Student: The target is a DUF4440 domain-containing protein from a Rhodospirillaceae bacterium: MTRRDELVTEVVDLLARYQQAIETGTRDEIQTMVHLPVGYITEDDVQMRERYPFDPVKLREVTGFHHGKSEYDVIAVDETKAHIQITATRMRADDSPIEYVSAFYILQKRDGTWKIAAFSGIRTEA

The starting antibody Fv is: VH: EVQLQQSGAEVVRSGASVKLSCTASGFTITDLVIHWVKQRPEKGLEWIGWIVPGINTKYVPKFQGKATMTADTSSNTAYLQLSSLTSEDTAVYYCNADGKYADDEYDYWGQGTLVTVSA VL: DIVMTQSQKFMSTSVGDRVSITCKASQNVPDYLAWYQQKPGQSPKLMIYSASYRATGVPDRFTGSGSGTDFTLTISNMQSEDLADYFCQQSLSATITFGAGTKLELK

The two are predicted to dock like this:
């Protein structure tokens, strides 16, 4: 296993826990996986946010989101930073699709721990 | 700049129906939760419900059967239809938008639409 | 239904005063609480979200505090443009209810 393969495993493992927290967890749980303040690129601006901007409880309540299927594309990784594209299908409990999402994540390793440092979502079609 | 533009004032007869519109600019309504809020001077603000276009709706029980929320993503417009109008439906109706899962920066209000129900 | 109670319908105040407006929820709503300002003929304007965060462009003299069931909006150094109706709003469990409002008036 190459050093790159080890780094890819580490960052994908973080993002899998992050996606699990979106499915069943809370914003507080997600914030343990995020460097605060976090960079958030919106349609209109770039923000540094003192807390993670999304409420997964609201997402589940307003959409019926139950679980997702995510694919991770590690664009670049070194010992301290990673660039990852995530595409996902959000599904209801009956496996019917709700929406398709795509986002780019910048991860940073600080004091031996990988966390999300910034992210940008892009609207995609189903 | 994000804006919600509502349709103009309506004067309608008791027993009729009316359909109000709320058109978004600066972003797509498929990223939003769109709320409808009724305001009468003596009753304050009453939430009618929300629509997540193409995904889900929720109504306050007293407005089920009275109100119908729909959306047309091609025109970036949400609609509120009010049926079987009575004098109690005379009010200003607002559309309000926030993000589907964000709790912070997206809070946009339309200018309101006055509906007046005449006898 | 979660009932939001603002016990004071009217509050008399003067420019420069410190004003505190209270809101009590009938059940726990953690920090799913917002404060809105409304002036005659205008749409509501978000002032405070998540109990304590100021919305963009809201002056530092506005402070939200509390959690759970008891919430307070405080205006330090009240200004004439702050004379308005103030509503609390809960958003727990994808249902929304508003307080009946507190109107600030000049003494």
């Amino acid at each position: 296993m190459t050093r790159r393969d080890e780094l890819v495993t580490e960052v994908v493992d973080l993002l899998a826990r992050y996606q699990q927290a979106i499915e069943t967890g809370t914003r507080d749980e997600i914030q343990t996986m995020v460097h605060l303040p976090v960079g958030y690129i919106t349609e209109d601006d770039v923000q540094m946010r003192e807390r993670y901007p999304f409420d997964p409880v609201k997402l589940r309540e307003v959409t019926g989101f139950h679980h997702g299927k995510s694919e991770y594309d590690v664009i670049a990784v070194d010992e301290t930073k990673a660039h990852i594209q995530i595409t996902a299908t959000r599904m209801r409990a009956d496996d019917s699709p709700i929406e398709y999402v795509s986002a780019f994540y910048i991860l940073q390793k600080r004091d031996g721990t990988w966390k999300i440092a910034a992210f940008s979502g892009i609207r995609t079609e189903a | 700049e994000v804006q919600l533009q509502q349709s103009g004032a309506e004067v309608v007869r008791s027993g009729a129906s009316v359909k109000l519109s709320c058109t978004a600019s600066g972003f797509t309504i498929t990223d939003l939760v769109i709320h409808w809020v009724k305001q009468r001077p003596e009753k304050g603000l009453e939430w009618i419900g929300w629509i997540v276009p193409g995904i889900n709706t929720k109504y306050v029980p007293k407005f089920q059967g009275k109100a119908t929320m729909t959306a047309d993503t091609s025109s970036n417009t949400a609609y509120l239809q009010l049926s079987s109008l009575t004098s109690e439906d005379t009010a200003v109706y607002y559309c309000n938008a926030d993000g589907k899962y964000a709790d912070d920066e997206y809070d946009y209000w339309g200018q309101g639409t006055l509906v007046t129900v005449s006898a | 239904d979660i009932v939001m109670t603002q016990s004071q319908k009217f509050m008399s105040t003067s420019v420069g005063d410190r004003v505190s407006i209270t809101c009590k929820a009938s059940q726990n709503v953690p920090d799913y609480l917002a404060w809105y300002q409304q002036k005659p003929g205008q749409s509501p304007k978000l002032m405070i979200y998540s109990a304590s965060y100021r919305a963009t462009g809201v002056p530092d003299r506005f402070t939200g505090s509390g959690s759970g069931t008891d919430f307070t909006l405080t205006i330090s150094n009240m200004q004439s443009e702050d004379l308005a109706d103030y509503f609390c709003q809960q958003s727990l469990s994808a249902t929304i209810t508003f307080g009946a409002g507190t109107k600030l008036e000049l003494k």

Tutor: Every structure and outcome here is a model's prediction, not an experimental measurement.

Student: Numbering sequentially along each chain, is light-chain A94G predicted to raise, lower or preserve binding?

Tutor: Preserve it. Ala94, in CDR-L3, makes a backbone hydrogen bond to target Glu61, which glycine only grazes. That bond seems to matter little here, and the starting Fv remains the working design.

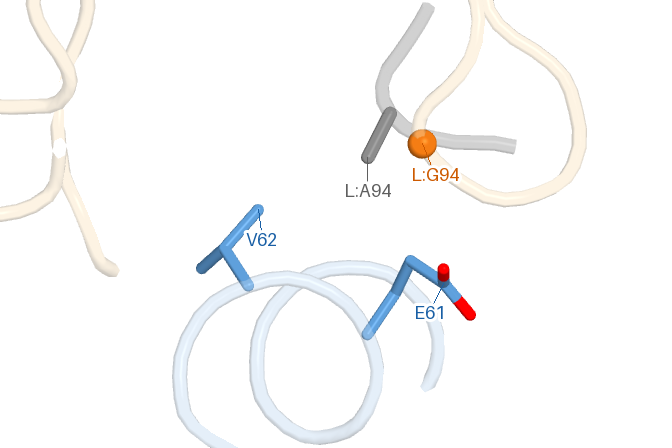
Light-chain A94G near target Glu61 and Val62, with old side chains gray, new ones orange and target residues blue. Throughout, dashed lines are the polar contacts of just the one model drawn; only those that persist from model to model count as bonds in the text.

Student: What does heavy-chain Y101E/A102R with light-chain S93N do to predicted affinity?

Tutor: Raises it, giving a new working design. In CDR-H3, Glu101 keeps tyrosine's backbone bond to target Asp55 and contact with Leu59, and adds a salt bridge to Arg90. Arg102 trades alanine's backbone bond to target Lys58 for contacts with Tyr40, Phe54 and Glu43. Light-chain Asn93, like serine, only brushes target Glu61. Charge pairing may help, but this round cannot separate the edits.

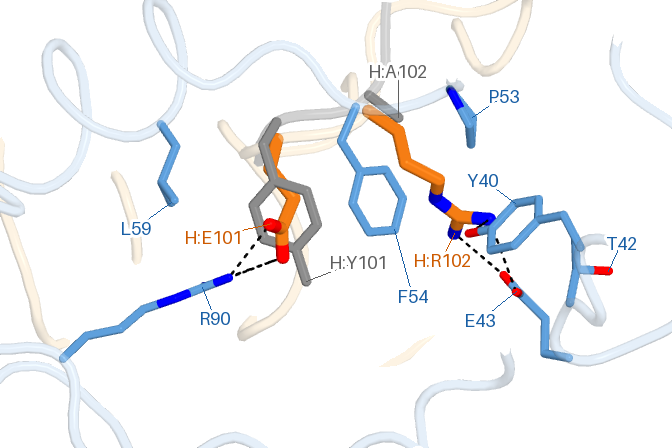
Heavy-chain Y101E/A102R with target Tyr40, Glu43, Phe54, Leu59 and Arg90.

Student: How would you categorise heavy-chain F27R?

Tutor: Affinity-neutral in the model, so it is not kept. Phenylalanine in CDR-H1 hardly reaches target Glu43, while arginine forms a salt bridge with it. Perhaps the pairing only repays the cost of shedding water.

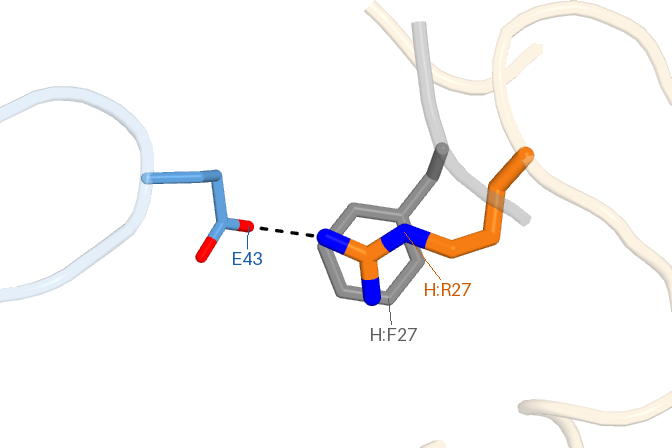
Heavy-chain F27R beside target Glu43.

Student: Does heavy-chain G99H raise, lower or preserve predicted binding?

Tutor: It raises it and joins the working design. Both residues bond to target Lys58 through their backbone, so the contacts don't explain the gain. Replacing glycine might steady CDR-H3.

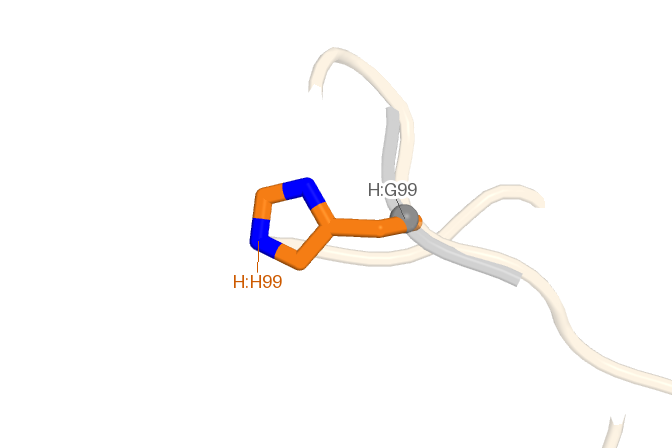
Heavy-chain G99H, with no target residue close enough to draw.

Student: What does heavy-chain G54Y/I55R/D104Q do to modelled affinity?

Tutor: Lowers it, so the edits are dropped. In CDR-H2, Tyr54 finds no stable partner. Arg55 still touches target Ile98 and bonds to its backbone, but loses isoleucine's packing on Thr63 and backbone bond to Arg92. Gln104 gives up aspartate's salt bridge to target Arg49, although heavy-chain Glu105 takes it over. Any of these could contribute.

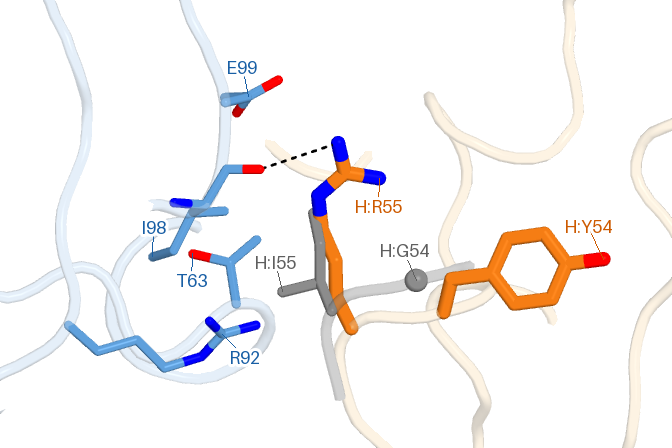
Heavy-chain G54Y/I55R near target Thr63, Arg92, Ile98 and Glu99.

Student: Which category fits heavy-chain T28S?

Tutor: Predicted affinity-neutral, and it is left out. Threonine and serine both just skim target Arg123, so the methyl group appears dispensable.

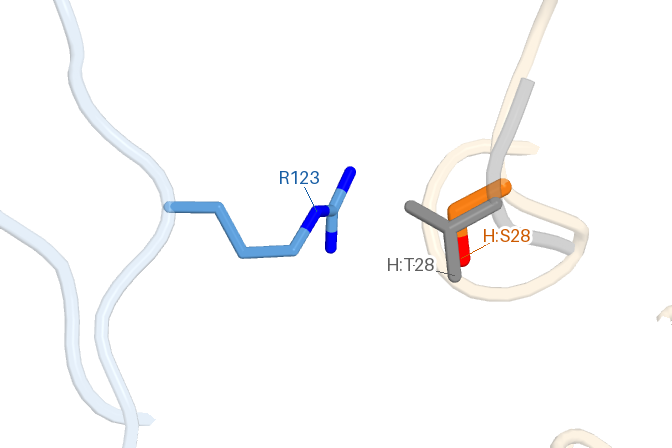
Heavy-chain T28S beside target Arg123.

Student: Is heavy-chain K100W/D103Y/D104W expected to raise, lower or preserve binding?

Tutor: Lower it sharply, so the working design stands. Trp100 lies against target Leu59, Thr63, Glu99 and Arg123, but loses lysine's salt bridge to Glu99. The aromatics at 103 and 104 forfeit the aspartates' bridges to target Arg27, Arg51 and Arg49. Heavy-chain His99 and Glu101 also lose backbone bonds, suggesting that so much bulk displaces the loop.

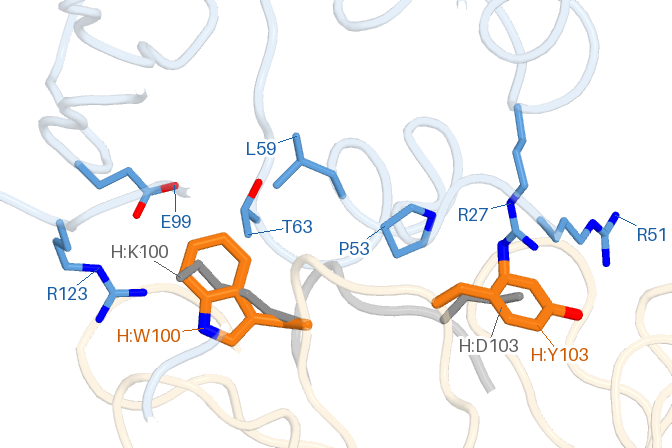
Heavy-chain K100W/D103Y with target Arg27, Arg51, Leu59, Thr63, Glu99 and Arg123.

Student: What does heavy-chain T57I/E105D with light-chain A94G do to computed affinity?

Tutor: Raises it, and all three enter the working design. Neither heavy-chain position holds a steady target contact before or after. Light-chain Ala94 now only grazes target Glu61, whereas Gly94 and neighbouring Asn93 both make backbone bonds to it. Since A94G alone was neutral earlier, the gain may depend on the combination or on indirect effects.

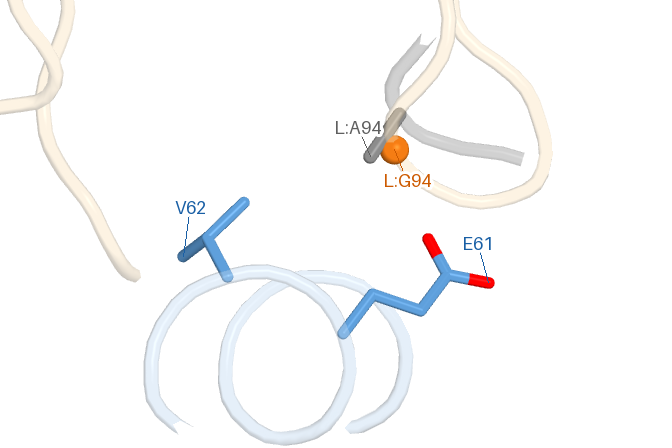
Light-chain A94G near target Glu61 and Val62.

Student: How would you categorise heavy-chain N56S/R102K with light-chain G94A?

Tutor: Affinity-reducing by prediction, so the set is discarded. Ser56 keeps asparagine's hydrogen bond to the backbone of target Val62 but loses its packing there. Arg102 by now rests only on target Phe54; lysine does too, and adds a bridge to Glu43. Light-chain Ala94 keeps the Glu61 bond. Heavy-chain Asp103, however, loses its hold on target Phe54 and its backbone bond to Arg49. The losses may outweigh the new bridge.

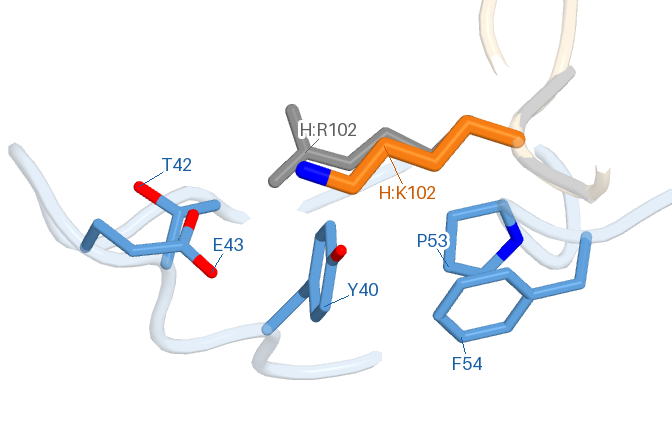
Heavy-chain R102K with target Tyr40, Glu43 and Phe54.

Student: Does heavy-chain K100G raise, lower or preserve modelled binding?

Tutor: It lowers it greatly and is not adopted. Glycine loses lysine's packing on target Thr63 and salt bridge to Glu99. Heavy-chain Val33 also leaves target Val62, and heavy-chain Asp98 loses its bridge to Lys58. This side chain probably both fills space and holds CDR-H3 in place.

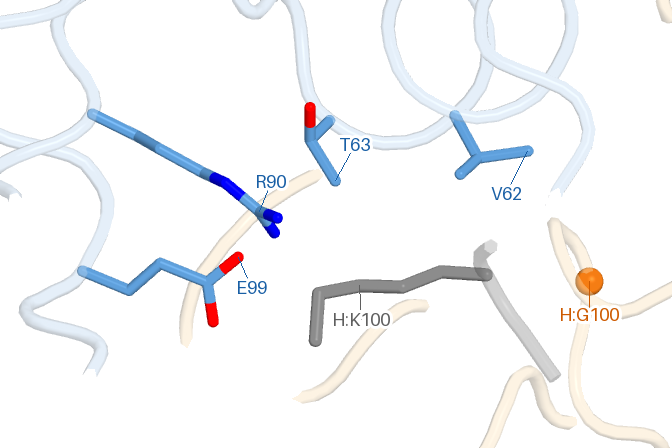
Heavy-chain K100G near target Val62, Thr63, Arg90 and Glu99.

Student: What does heavy-chain K100Y with light-chain P30G/I96V do to predicted affinity?

Tutor: Nothing meaningful, and the working design is unchanged. Tyr100 packs against target Leu59, Thr63 and Glu99, replacing lysine's salt bridge to Glu99 with a hydrogen bond. Neither light-chain position has a lasting target contact. Reach and a hydrogen-bond donor may therefore suffice at 100, without a positive charge.

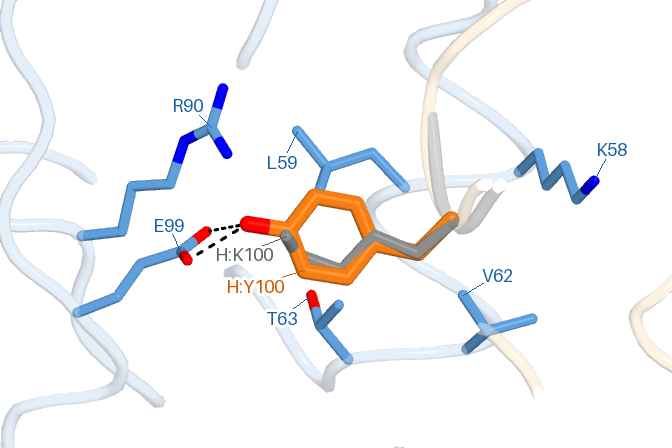
Heavy-chain K100Y with target Leu59, Thr63, Arg90 and Glu99.

Student: Which category fits heavy-chain D31Y/V33I/R102K?

Tutor: Predicted affinity-reducing, so none is kept. Tyr31 swaps aspartate's salt bridge to target Arg123 for packing on Arg123 and Glu125. Ile33 meets target Val62 as valine did. Lys102 retains target Phe54 and adds Tyr40 and a backbone bond to Lys58, but heavy-chain Asp103 again loses its Arg49 and Phe54 contacts. Arginine at 102 may support that neighbour, though R102K is never tested alone.

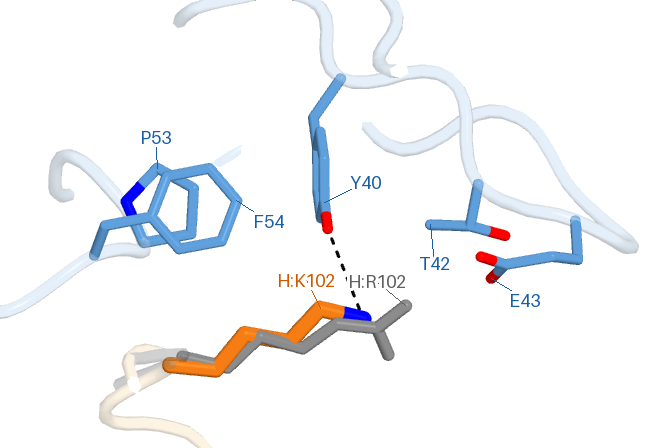
Heavy-chain R102K near target Tyr40, Glu43 and Phe54.

Student: Is heavy-chain I55P with light-chain D31R/L92F predicted to raise, lower or preserve binding?

Tutor: Lower it substantially, and the set is dropped. Pro55 loses isoleucine's contacts with target Thr63, Arg92 and Ile98. Light-chain Arg31 loses aspartate's bridges to target Arg27 and Arg51, which would likely repel it. Phe92 loses leucine's faint touch on target Glu61. Both chains give up anchors, so the blame cannot be divided.

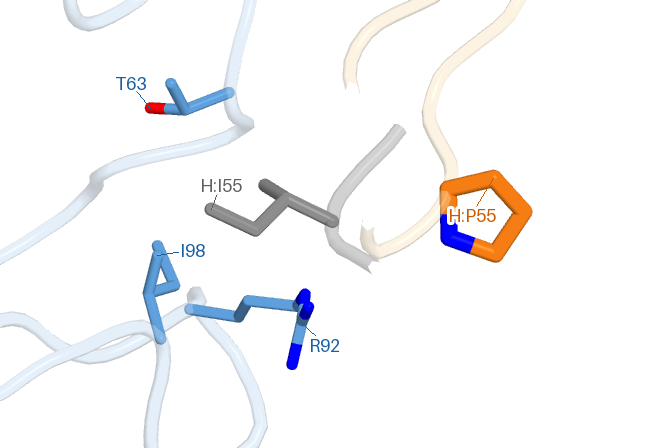
Heavy-chain I55P near target Thr63, Arg92 and Ile98.

Student: What does heavy-chain D103R do to computed affinity?

Tutor: It holds steady, and the edit is not carried forward. Arginine loses aspartate's bridges to target Arg27 and Arg51 and sits near their like charges. It keeps the backbone bond to Pro53, though, and forms a bridge to Asp55, which may compensate.

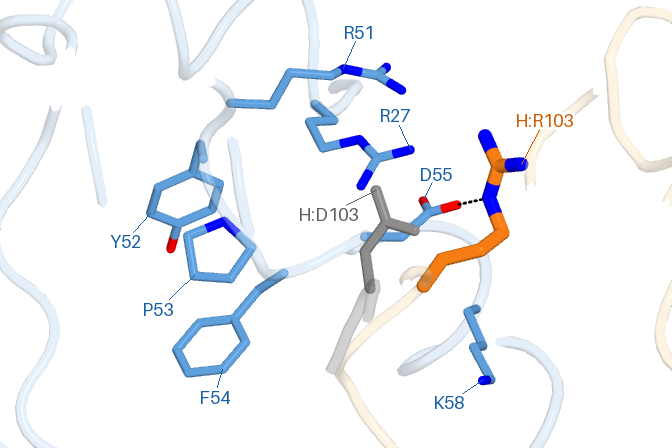
Heavy-chain D103R with target Arg27, Arg51, Pro53 and Asp55.

Student: Which design comes out best overall?

Tutor: The one carrying heavy-chain T57I/G99H/Y101E/A102R/E105D and light-chain S93N/A94G. It has a confidently modelled interface and is predicted to bind far better than the start: VH: EVQLQQSGAEVVRSGASVKLSCTASGFTITDLVIHWVKQRPEKGLEWIGWIVPGINIKYVPKFQGKATMTADTSSNTAYLQLSSLTSEDTAVYYCNADHKERDDDYDYWGQGTLVTVSA VL: DIVMTQSQKFMSTSVGDRVSITCKASQNVPDYLAWYQQKPGQSPKLMIYSASYRATGVPDRFTGSGSGTDFTLTISNMQSEDLADYFCQQSLNGTITFGAGTKLELK

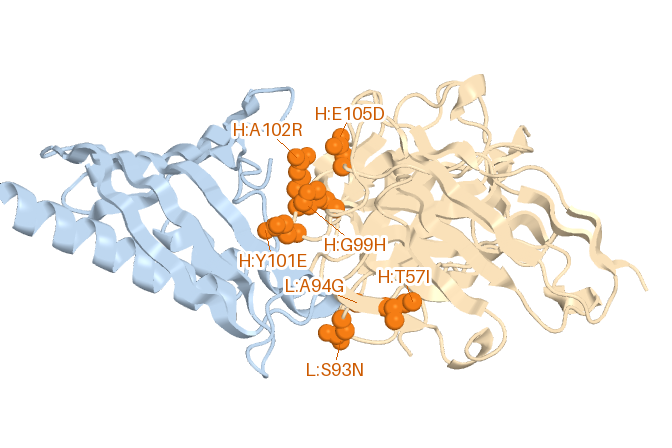
The final complex, with the target pale blue, the binder pale orange and side chains that differ from the start as orange spheres.

Student: So what does this target want from a binder?

Tutor: The predictions favor a CDR-H3 that matches the target's mixed charges. Heavy-chain Asp98 pairs with target Lys58, Glu101 with Arg90, and Asp104 with Arg49. Position 100 needs a long side chain reaching target Thr63 and Glu99, such as lysine or tyrosine. Histidine beats glycine at 99, arginine looks safer than lysine at 102, and 103 accepts aspartate or arginine.

They also favor keeping heavy-chain Val33, Trp50, Val52 and Asn56 around target Val62, and hydrophobic Ile55 against Thr63 and Ile98. Heavy-chain Asp31 suits target Arg123, light-chain Asp31 suits Arg27 and Arg51, and the light-chain backbone at 93 and 94 meets Glu61. Much of this rests on contacts or combined edits.

Avoid glycine at heavy-chain 100 and several bulky aromatics together in CDR-H3. Be wary of arginine or proline at heavy-chain 55 and of positive charge at light-chain 31, and don't assume that an extra salt bridge will improve predicted binding.